# Fitting a minibinder to a bacterial GAF domain protein

A histidine at the end of a helix marks this site on the target, a bacterial GAF domain-containing protein. A 77-residue minibinder lays its first helix across that ring and pairs its third strand with a neighboring target strand.

Target sequence: MNRYAELLEEVRGILGRENRAEDKMQGVASLLHDNVEGFDCVAFFLLEPDHRRQLLLGPQAGEGIDPGSLVVGQGICGQVAEHGISIVVDDVTEELNYVTGHPNTRSEMVLPIYRSGQVEAELDINSFRLARFGSDDRMFLEEVCLLLTDQV

Starting binder: NKEEQKLIKEVADTSKEIVKEKDEEKREEKEEELDELAKELNRKFGFKVVKSERKDGIFDFSWKNPKGTEYSFRMRQ

Predicted structure:
């Protein structure tokens, strides 16, 4: 079983043991940061229940991020919330609609997490390396977010 | 660019419709619409399709802009 296959089994274990969505997300964030080199800031964002236009920083692991106030459409995270699609940026300095979360970020991947067909959360991974997210990394992270469907 | 973001949203929305559609003929019509949207993104903004696949109950569609930013939609039907 390759490393990502083992980590997916550990994600399933976390989801089976934890009852609260926050604890599931924290466990996954810690697992990813602690076990994948170059996943330097692993964070979840949540759409605010009463104001679906704002993103709130939720559970995170690794170096803390400080994106300030984020709204749908703003930055990579805001585009993911708006469109419900994943976005991978190989070099954040080339992205015009980018909001700095950590000063050392070089590349970023953001993925939507669905509940009942709607984006309710996002997994945001910042790397201090350029182009950190190759095809195998992206497939793995997409599987992680598929497992989190209806769990957030 | 507003037109670019609008087309990206149309691709995303059409992809969601494909996942939800149970009727194969209607789904194929939506897949043709997606192909036309992807061609428009390529023609106007240089985007290129990276992956377009429906396999094992998962719909997987991704595209890149000229700067290498990759957009993807992957969802279980």
């Amino acid at each position: 079983m390759n490393r990502y296959a083992e980590l997916l089994e550990e994600v399933r274990g976390i989801l089976g043991r934890e009852n609260r969505a926050e604890d599931k997300m924290q466990g996954v964030a810690s697992l990813l940061h602690d076990n994948v080199e170059g996943f330097d800031c692993v964070a979840f964002f949540l759409l605010e229940p009463d104001h679906r236009r704002q993103l709130l920083l939720g559970p995170q692991a690794g170096e803390g991020i400080d994106p300030g106030s984020l709204v749908v459409g703003q930055g990579i995270c805001g585009q993911v919330a708006e469109h419900g699609i994943s976005i991978v940026v190989d070099d954040v300095t080339e992205e015009l609609n980018y909001v700095t979360g950590h000063p050392n970020t070089r590349s970023e991947m953001v993925l939507p997490i669905y509940r009942s067909g709607q984006v309710e959360a996002e997994l945001d991974i910042n790397s201090f390396r350029l182009a950190r997210f190759g095809s195998d990394d992206r497939m793995f992270l997409e599987e992680v977010c598929l497992l989190l469907t209806d769990q957030v | 660019n507003k037109e670019e973001q609008k087309l990206i949203k149309e691709v995303a929305d059409t992809s969601k419709e494909i996942v939800k559609e149970k009727d194969e003929e209607k789904r194929e019509e939506k897949e043709e619409e997606l192909d036309e949207l992807a061609k428009e993104l390529n023609r106007k903004f240089g985007f290129k399709v990276v992956k377009s696949e429906r396999k094992d109950g998962i719909f997987d569609f991704s595209w890149k802009n000229p700067k290498g930013t990759e957009y993807s939609f992957r969802m279980r039907q």

All structures here, and all gains or losses in binding, are computed rather than measured. Each round mutates the working design, meaning the best binder so far.

## The paired strand and its surroundings

Round 1 changes methionine 75 to glutamine in strand 3, where the methionine rests on target Tyr114. This yields a binder predicted to be equivalent to the working design, so it is not kept. Glutamine rests on the same ring, suggesting that either long, flexible side chain serves.

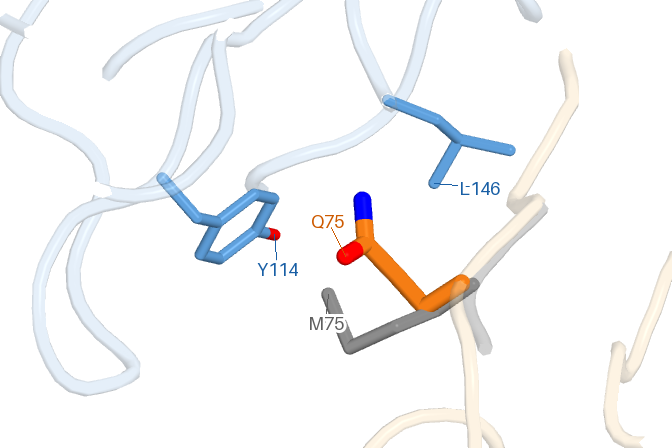
Methionine 75 to glutamine, with the old side chain gray, the new one orange, and target Tyr114 and Leu146 blue. The close-ups each come from a single predicted structure, whose polar contacts are dashed; the text follows the consensus of the predictions, so the two can differ.

Round 2 changes glutamate 70 to tryptophan and tyrosine 71 to valine in the same strand. Glu70 pairs its backbone with target Val88 and forms a salt bridge with target Arg138, while Tyr71 covers target Ile85 and Ile87. When evaluated, the pair badly hurts predicted binding. Tryptophan keeps the backbone bond and trades the bridge for packing. Valine reaches only Ile85, which binder Trp63 no longer touches. Poorer cover of the isoleucines may contribute, though neither mutation is tested alone.

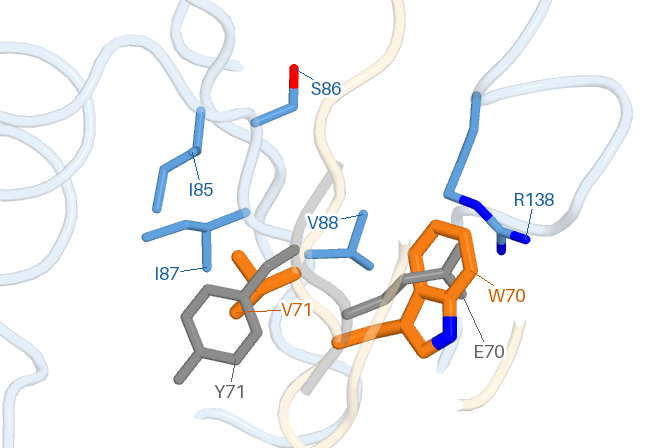
Glutamate 70 to tryptophan and tyrosine 71 to valine, with target Ile85, Ile87, Val88 and Arg138.

Round 3 changes glutamine 5 to histidine and isoleucine 8 to alanine in helix 1, plus threonine 69 to methionine and phenylalanine 73 to tyrosine in strand 3. On the target, Gln5 hydrogen-bonds to Gln79 and His83, Ile8 leans on His83, Thr69 bonds to Glu95, and Phe73 meets Ile85. According to the structural model, the set greatly decreases binding. The variant cannot be placed reliably on the target, so no contacts are available to explain why.

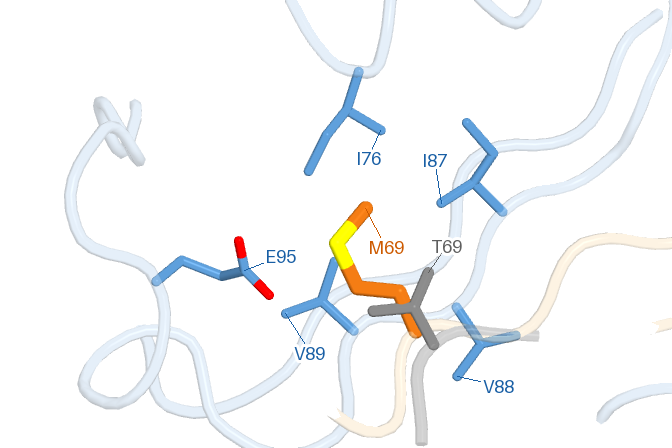
Threonine 69 to methionine, with target Ile87, Val89 and Glu95.

Round 4 changes glutamine 77 to leucine at the binder's tail, which has no lasting contact with the target. The mutation keeps predicted affinity at about the working design's baseline and is set aside. Leucine finds no partner either, which probably explains the indifference.

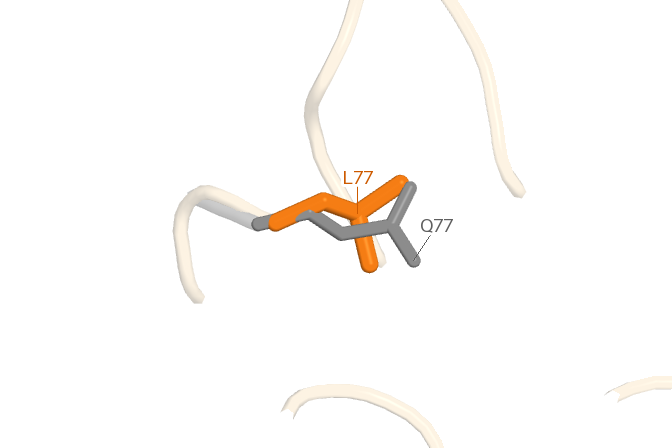
Glutamine 77 to leucine, with no target residue near enough to draw.

Round 5 changes lysine 67 to glutamate, glutamate 70 to glutamine, arginine 74 to glutamine and arginine 76 to histidine. Lys67, in a loop, grazes target Glu94. Along strand 3, Glu70 bridges to target Arg138, Arg74 bridges to target Glu142 and Glu143, and Arg76 brushes target Leu146. The combination is expected to impair binding severely. His76 settles on Leu146 and Gln74 hydrogen-bonds to Glu142, but the salt bridges vanish, as does binder Ser72's bond to Glu142. Losing charge pairing along this target helix is a plausible cause.

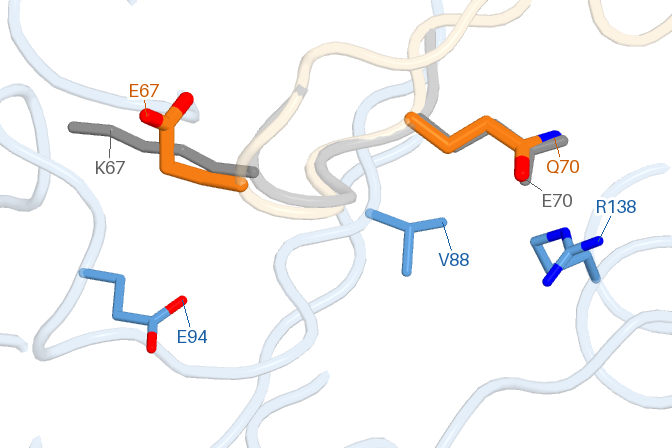
Glutamate 70 to glutamine and lysine 67 to glutamate, with target Val88, Glu94 and Arg138.

## Target His83 and the polar side of the strand

Round 6 changes isoleucine 8 to lysine and lysine 9 to arginine, both in helix 1 against target His83. The pair sharply weakens predicted binding. Lys8 still meets the ring, but Arg9 only skims it, and binder Gln5 loses its bond to target Gln79. The histidine may prefer a nonpolar neighbor at position 8, although the two effects cannot be separated.

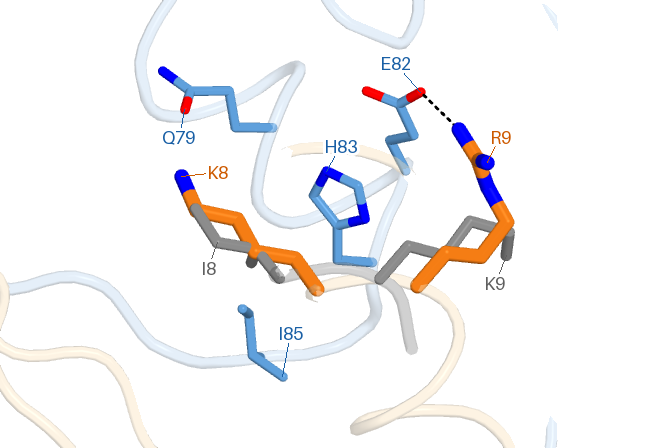
Isoleucine 8 to lysine and lysine 9 to arginine, with target Gln79, Glu82 and His83.

Round 7 changes lysine 9 to arginine, lysine 67 to arginine, threonine 69 to serine and glutamate 70 to aspartate. The old residues meet target His83, Glu94 (faintly), Glu95, and Val88 with Arg138, respectively. Applied together, the mutations yield a much looser modelled binder. The contacts explain little, since the old ones persist and Arg9 adds a salt bridge to target Glu82. One possible cost is that Asp70 sits near the like charge of target Asp90.

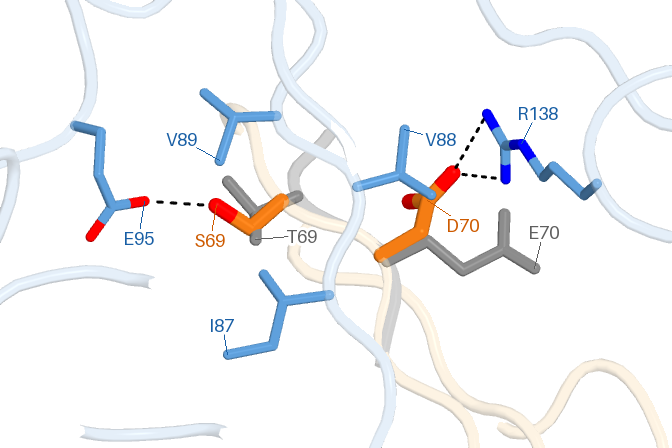
Glutamate 70 to aspartate and threonine 69 to serine, with target Val88, Glu95 and Arg138.

Round 8 changes glutamine 5 to histidine and serine 72 to phenylalanine. Gln5 bonds to target Gln79 and His83, while Ser72 pairs its backbone with target Ser86 and hydrogen-bonds to target Glu142. On evaluation, the mutations greatly hurt computed binding. His5 hardly reaches its partners. Phe72 keeps the backbone pairing and lies against target Ser86, Val88 and Arg138, but has no hydroxyl for Glu142. The added packing apparently cannot repay the hydrogen bonds lost at the two positions.

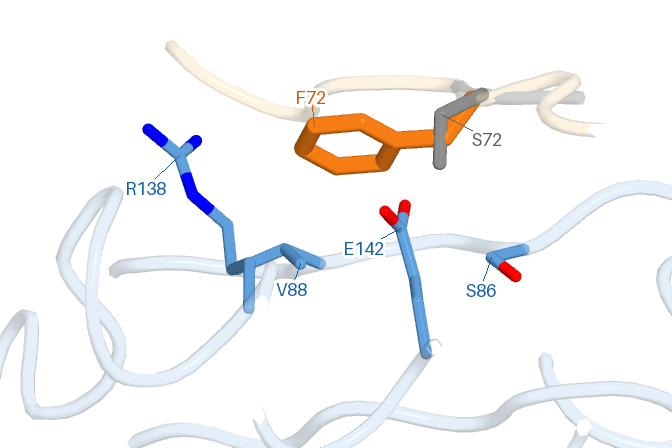
Serine 72 to phenylalanine, with target Ser86, Val88, Arg138 and Glu142.

Round 9 changes threonine 69 to isoleucine, where the threonine hydrogen-bonds to target Glu95. In the structural model, this decreases binding. Isoleucine contacts target Val89 instead. Both side chains branch close to the backbone, so the missing hydroxyl and its bond are the likely cause.

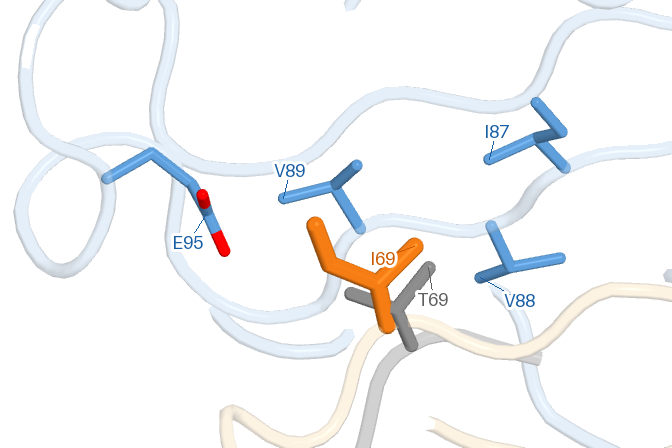
Threonine 69 to isoleucine, with target Val89 and Glu95.

## The flanks at target Tyr114 and Arg138

Round 10 changes lysine 16 to arginine in helix 1 and serine 62 to leucine in strand 2. Lys16 bonds to the backbone of target His83, and Ser62 has no regular target partner. Relative to the working design, the pair raises predicted affinity, and both mutations are carried forward. Arg16 keeps the backbone bond and adds one to target Tyr114, as its broad, donor-rich tip allows. Leu62 lies against target Arg138, which loses its bridge to binder Glu70. Either new contact could account for the gain.

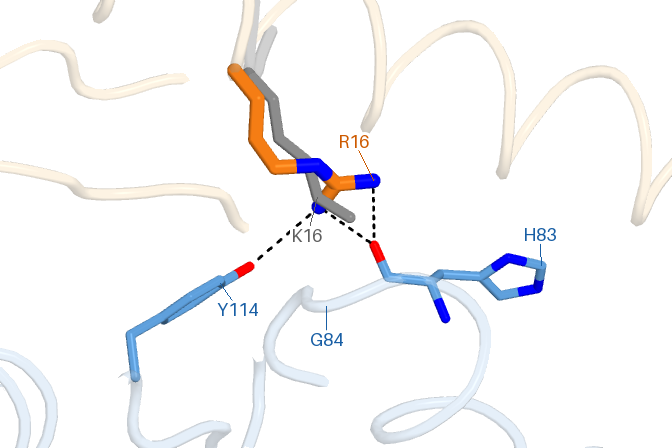
Lysine 16 to arginine, with target His83, Gly84 and Tyr114.

Round 11 changes lysine 9 to glutamine, glutamate 25 to lysine, methionine 75 to glutamine and glutamine 77 to leucine. Lys9 now only grazes target His83, and Met75 rests on target Tyr114. Neither Glu25, in helix 2, nor Gln77 holds a target contact. The set is expected to improve binding, and all four join the working design. Gln9 lies against His83 and hydrogen-bonds to it, although binder Gln5 releases target Gln79. The other three positions gain no contacts, making Gln9 a plausible but unproven source of the benefit.

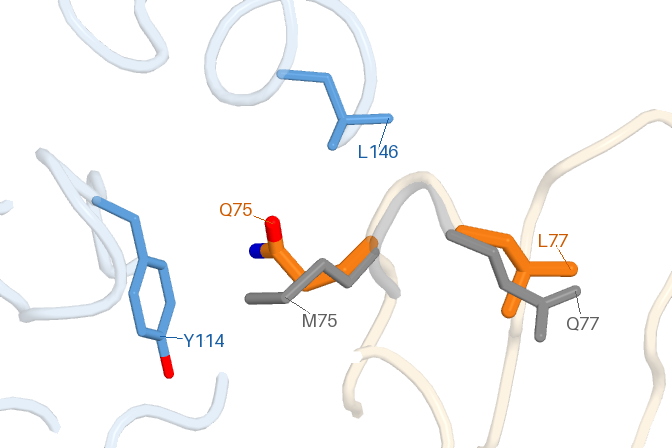
Methionine 75 to glutamine and glutamine 77 to leucine, with target Tyr114 and Leu146.

Round 12 changes leucine 62 to methionine and glutamate 70 to aspartate. Leu62 leans on target Arg138, and Glu70 pairs its backbone with target Val88. The mutations weaken predicted binding. Met62 loses steady contact with the target, while Asp70 restores a salt bridge to Arg138. Together with round 10, this hints that packing against the arginine matters more than pairing with its charge.

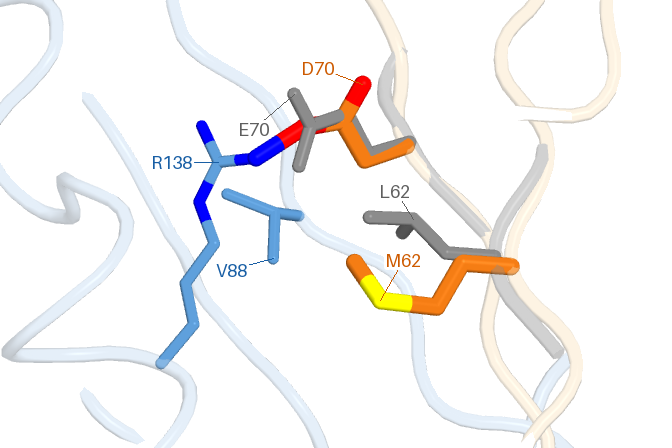
Glutamate 70 to aspartate and leucine 62 to methionine, with target Val88 and Arg138.

## Around target Ile85 and out toward Leu146

Round 13 changes serine 15 to glutamine, at a helix 1 position with no stable target contact. This yields a binder predicted to be looser. Gln15 just brushes target Ile85, and although binder Phe73 gains contact with target Tyr114, binder Arg16 loses its hydrogen bond to that residue. The longer side chain may unsettle the neighboring arginine.

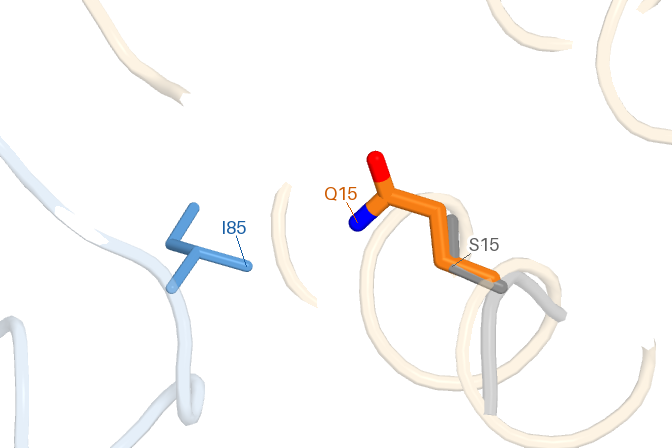
Serine 15 to glutamine, with target Ile85.

Round 14 changes alanine 12 to glycine, where the alanine sits against target His83. When evaluated, the mutation helps predicted binding, and it is kept. Gly12 itself only skims the target. However, binder Gln9 gains a bond to the backbone of target Glu82, and binder Val11 and Phe61 replace Trp63 and Phe73 against target Ile85. Glycine usually destabilizes a helix, but removing a methyl group here may let the helix settle more snugly.

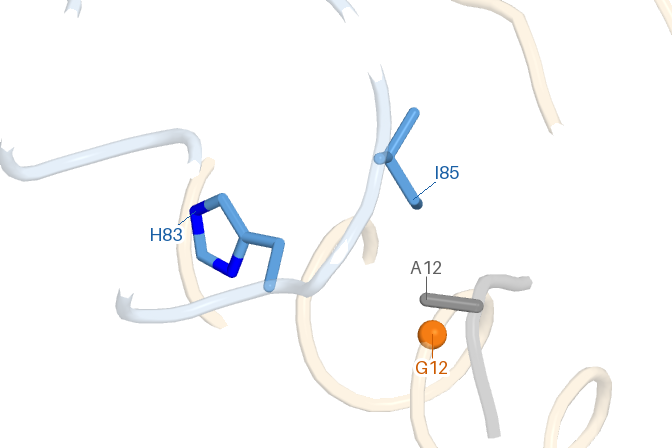
Alanine 12 to glycine, with target His83 and Ile85.

Round 15 changes arginine 16 to asparagine, lysine 51 to arginine, arginine 74 to lysine and arginine 76 to lysine. Arg16 bonds to target His83 and Tyr114, while Lys51, in strand 1, has no consistent target partner. Arg74 lies on target Glu142 and Leu146 and bridges to Glu143, and Arg76 both touches Leu146 and bonds to its backbone. According to the model, the set greatly decreases binding. Asn16 loses both bonds, Arg51 approaches the like charge of target Arg138, Lys74 bridges to Glu142 instead, and Lys76 loses the backbone bond. Arginine's reach and multiple donors are probably missed, though no single mutation can be blamed.

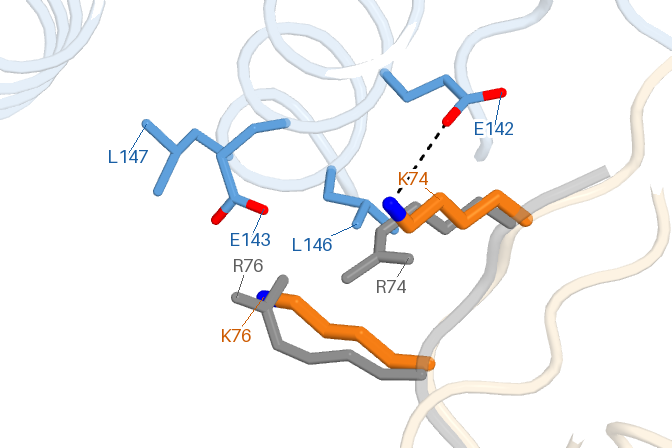
Arginine 74 to lysine and arginine 76 to lysine, with target Glu142, Glu143 and Leu146.

Round 16 changes serine 15 to glutamine and, in helix 2, lysine 39 to alanine. Neither old residue stays in touch with the target. Against the working design, the pair lowers predicted affinity. Ala39 gains no contact, while Gln15 again grazes target Ile85 and binder Arg16 again loses its bond to target Tyr114. Binder Val11 and Phe61 also leave Ile85. The resemblance to round 13 suggests crowding by the glutamine.

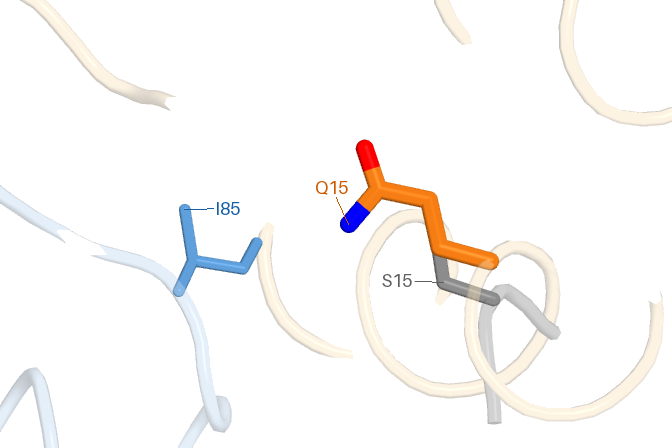
Serine 15 to glutamine, with target Ile85.

## The interface as a whole

The best design is the one from round 14, predicted to bind far better than the start. It carries Gln9, Gly12, Arg16, Lys25, Leu62, Gln75 and Leu77.

Final binder: NKEEQKLIQEVGDTSREIVKEKDEKKREEKEEELDELAKELNRKFGFKVVKSERKDGIFDFLWKNPKGTEYSFRQRL

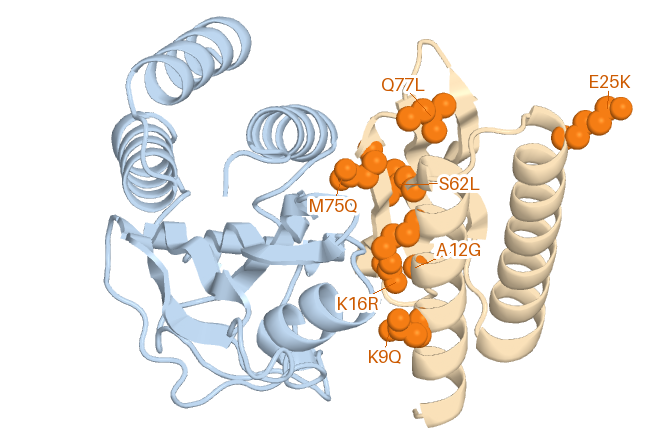
The final complex, with the target pale blue, the binder pale orange, and side chains that differ from the start as orange spheres.

The predictions favor a binder helix fitted around target His83, with nonpolar Ile8, hydrogen-bonding glutamines at 5 and 9, and glycine at 12. A long donor, Arg16, links the histidine's backbone to target Tyr114.

They also favor a strand whose backbone pairs with target Val88 and Ser86 through binder Glu70 and Ser72, with hydroxyls at 69 and 72 for target Glu95 and Glu142. Binder Val11, Phe61 and Tyr71 give target Ile85 hydrophobic cover, Leu62 rests on target Arg138, and arginines at 74 and 76 engage the acidic target helix out to Leu146. Binder positions 75 and 77 tolerate the alternatives tried.

The clearest things to avoid are isoleucine at 69 and glutamine at 15, each predicted to cost binding alone. Every combination that replaces binder Gln5, Ile8, Glu70 or the two strand arginines also fares worse, so the predictions favor keeping them, though their individual contributions remain unresolved.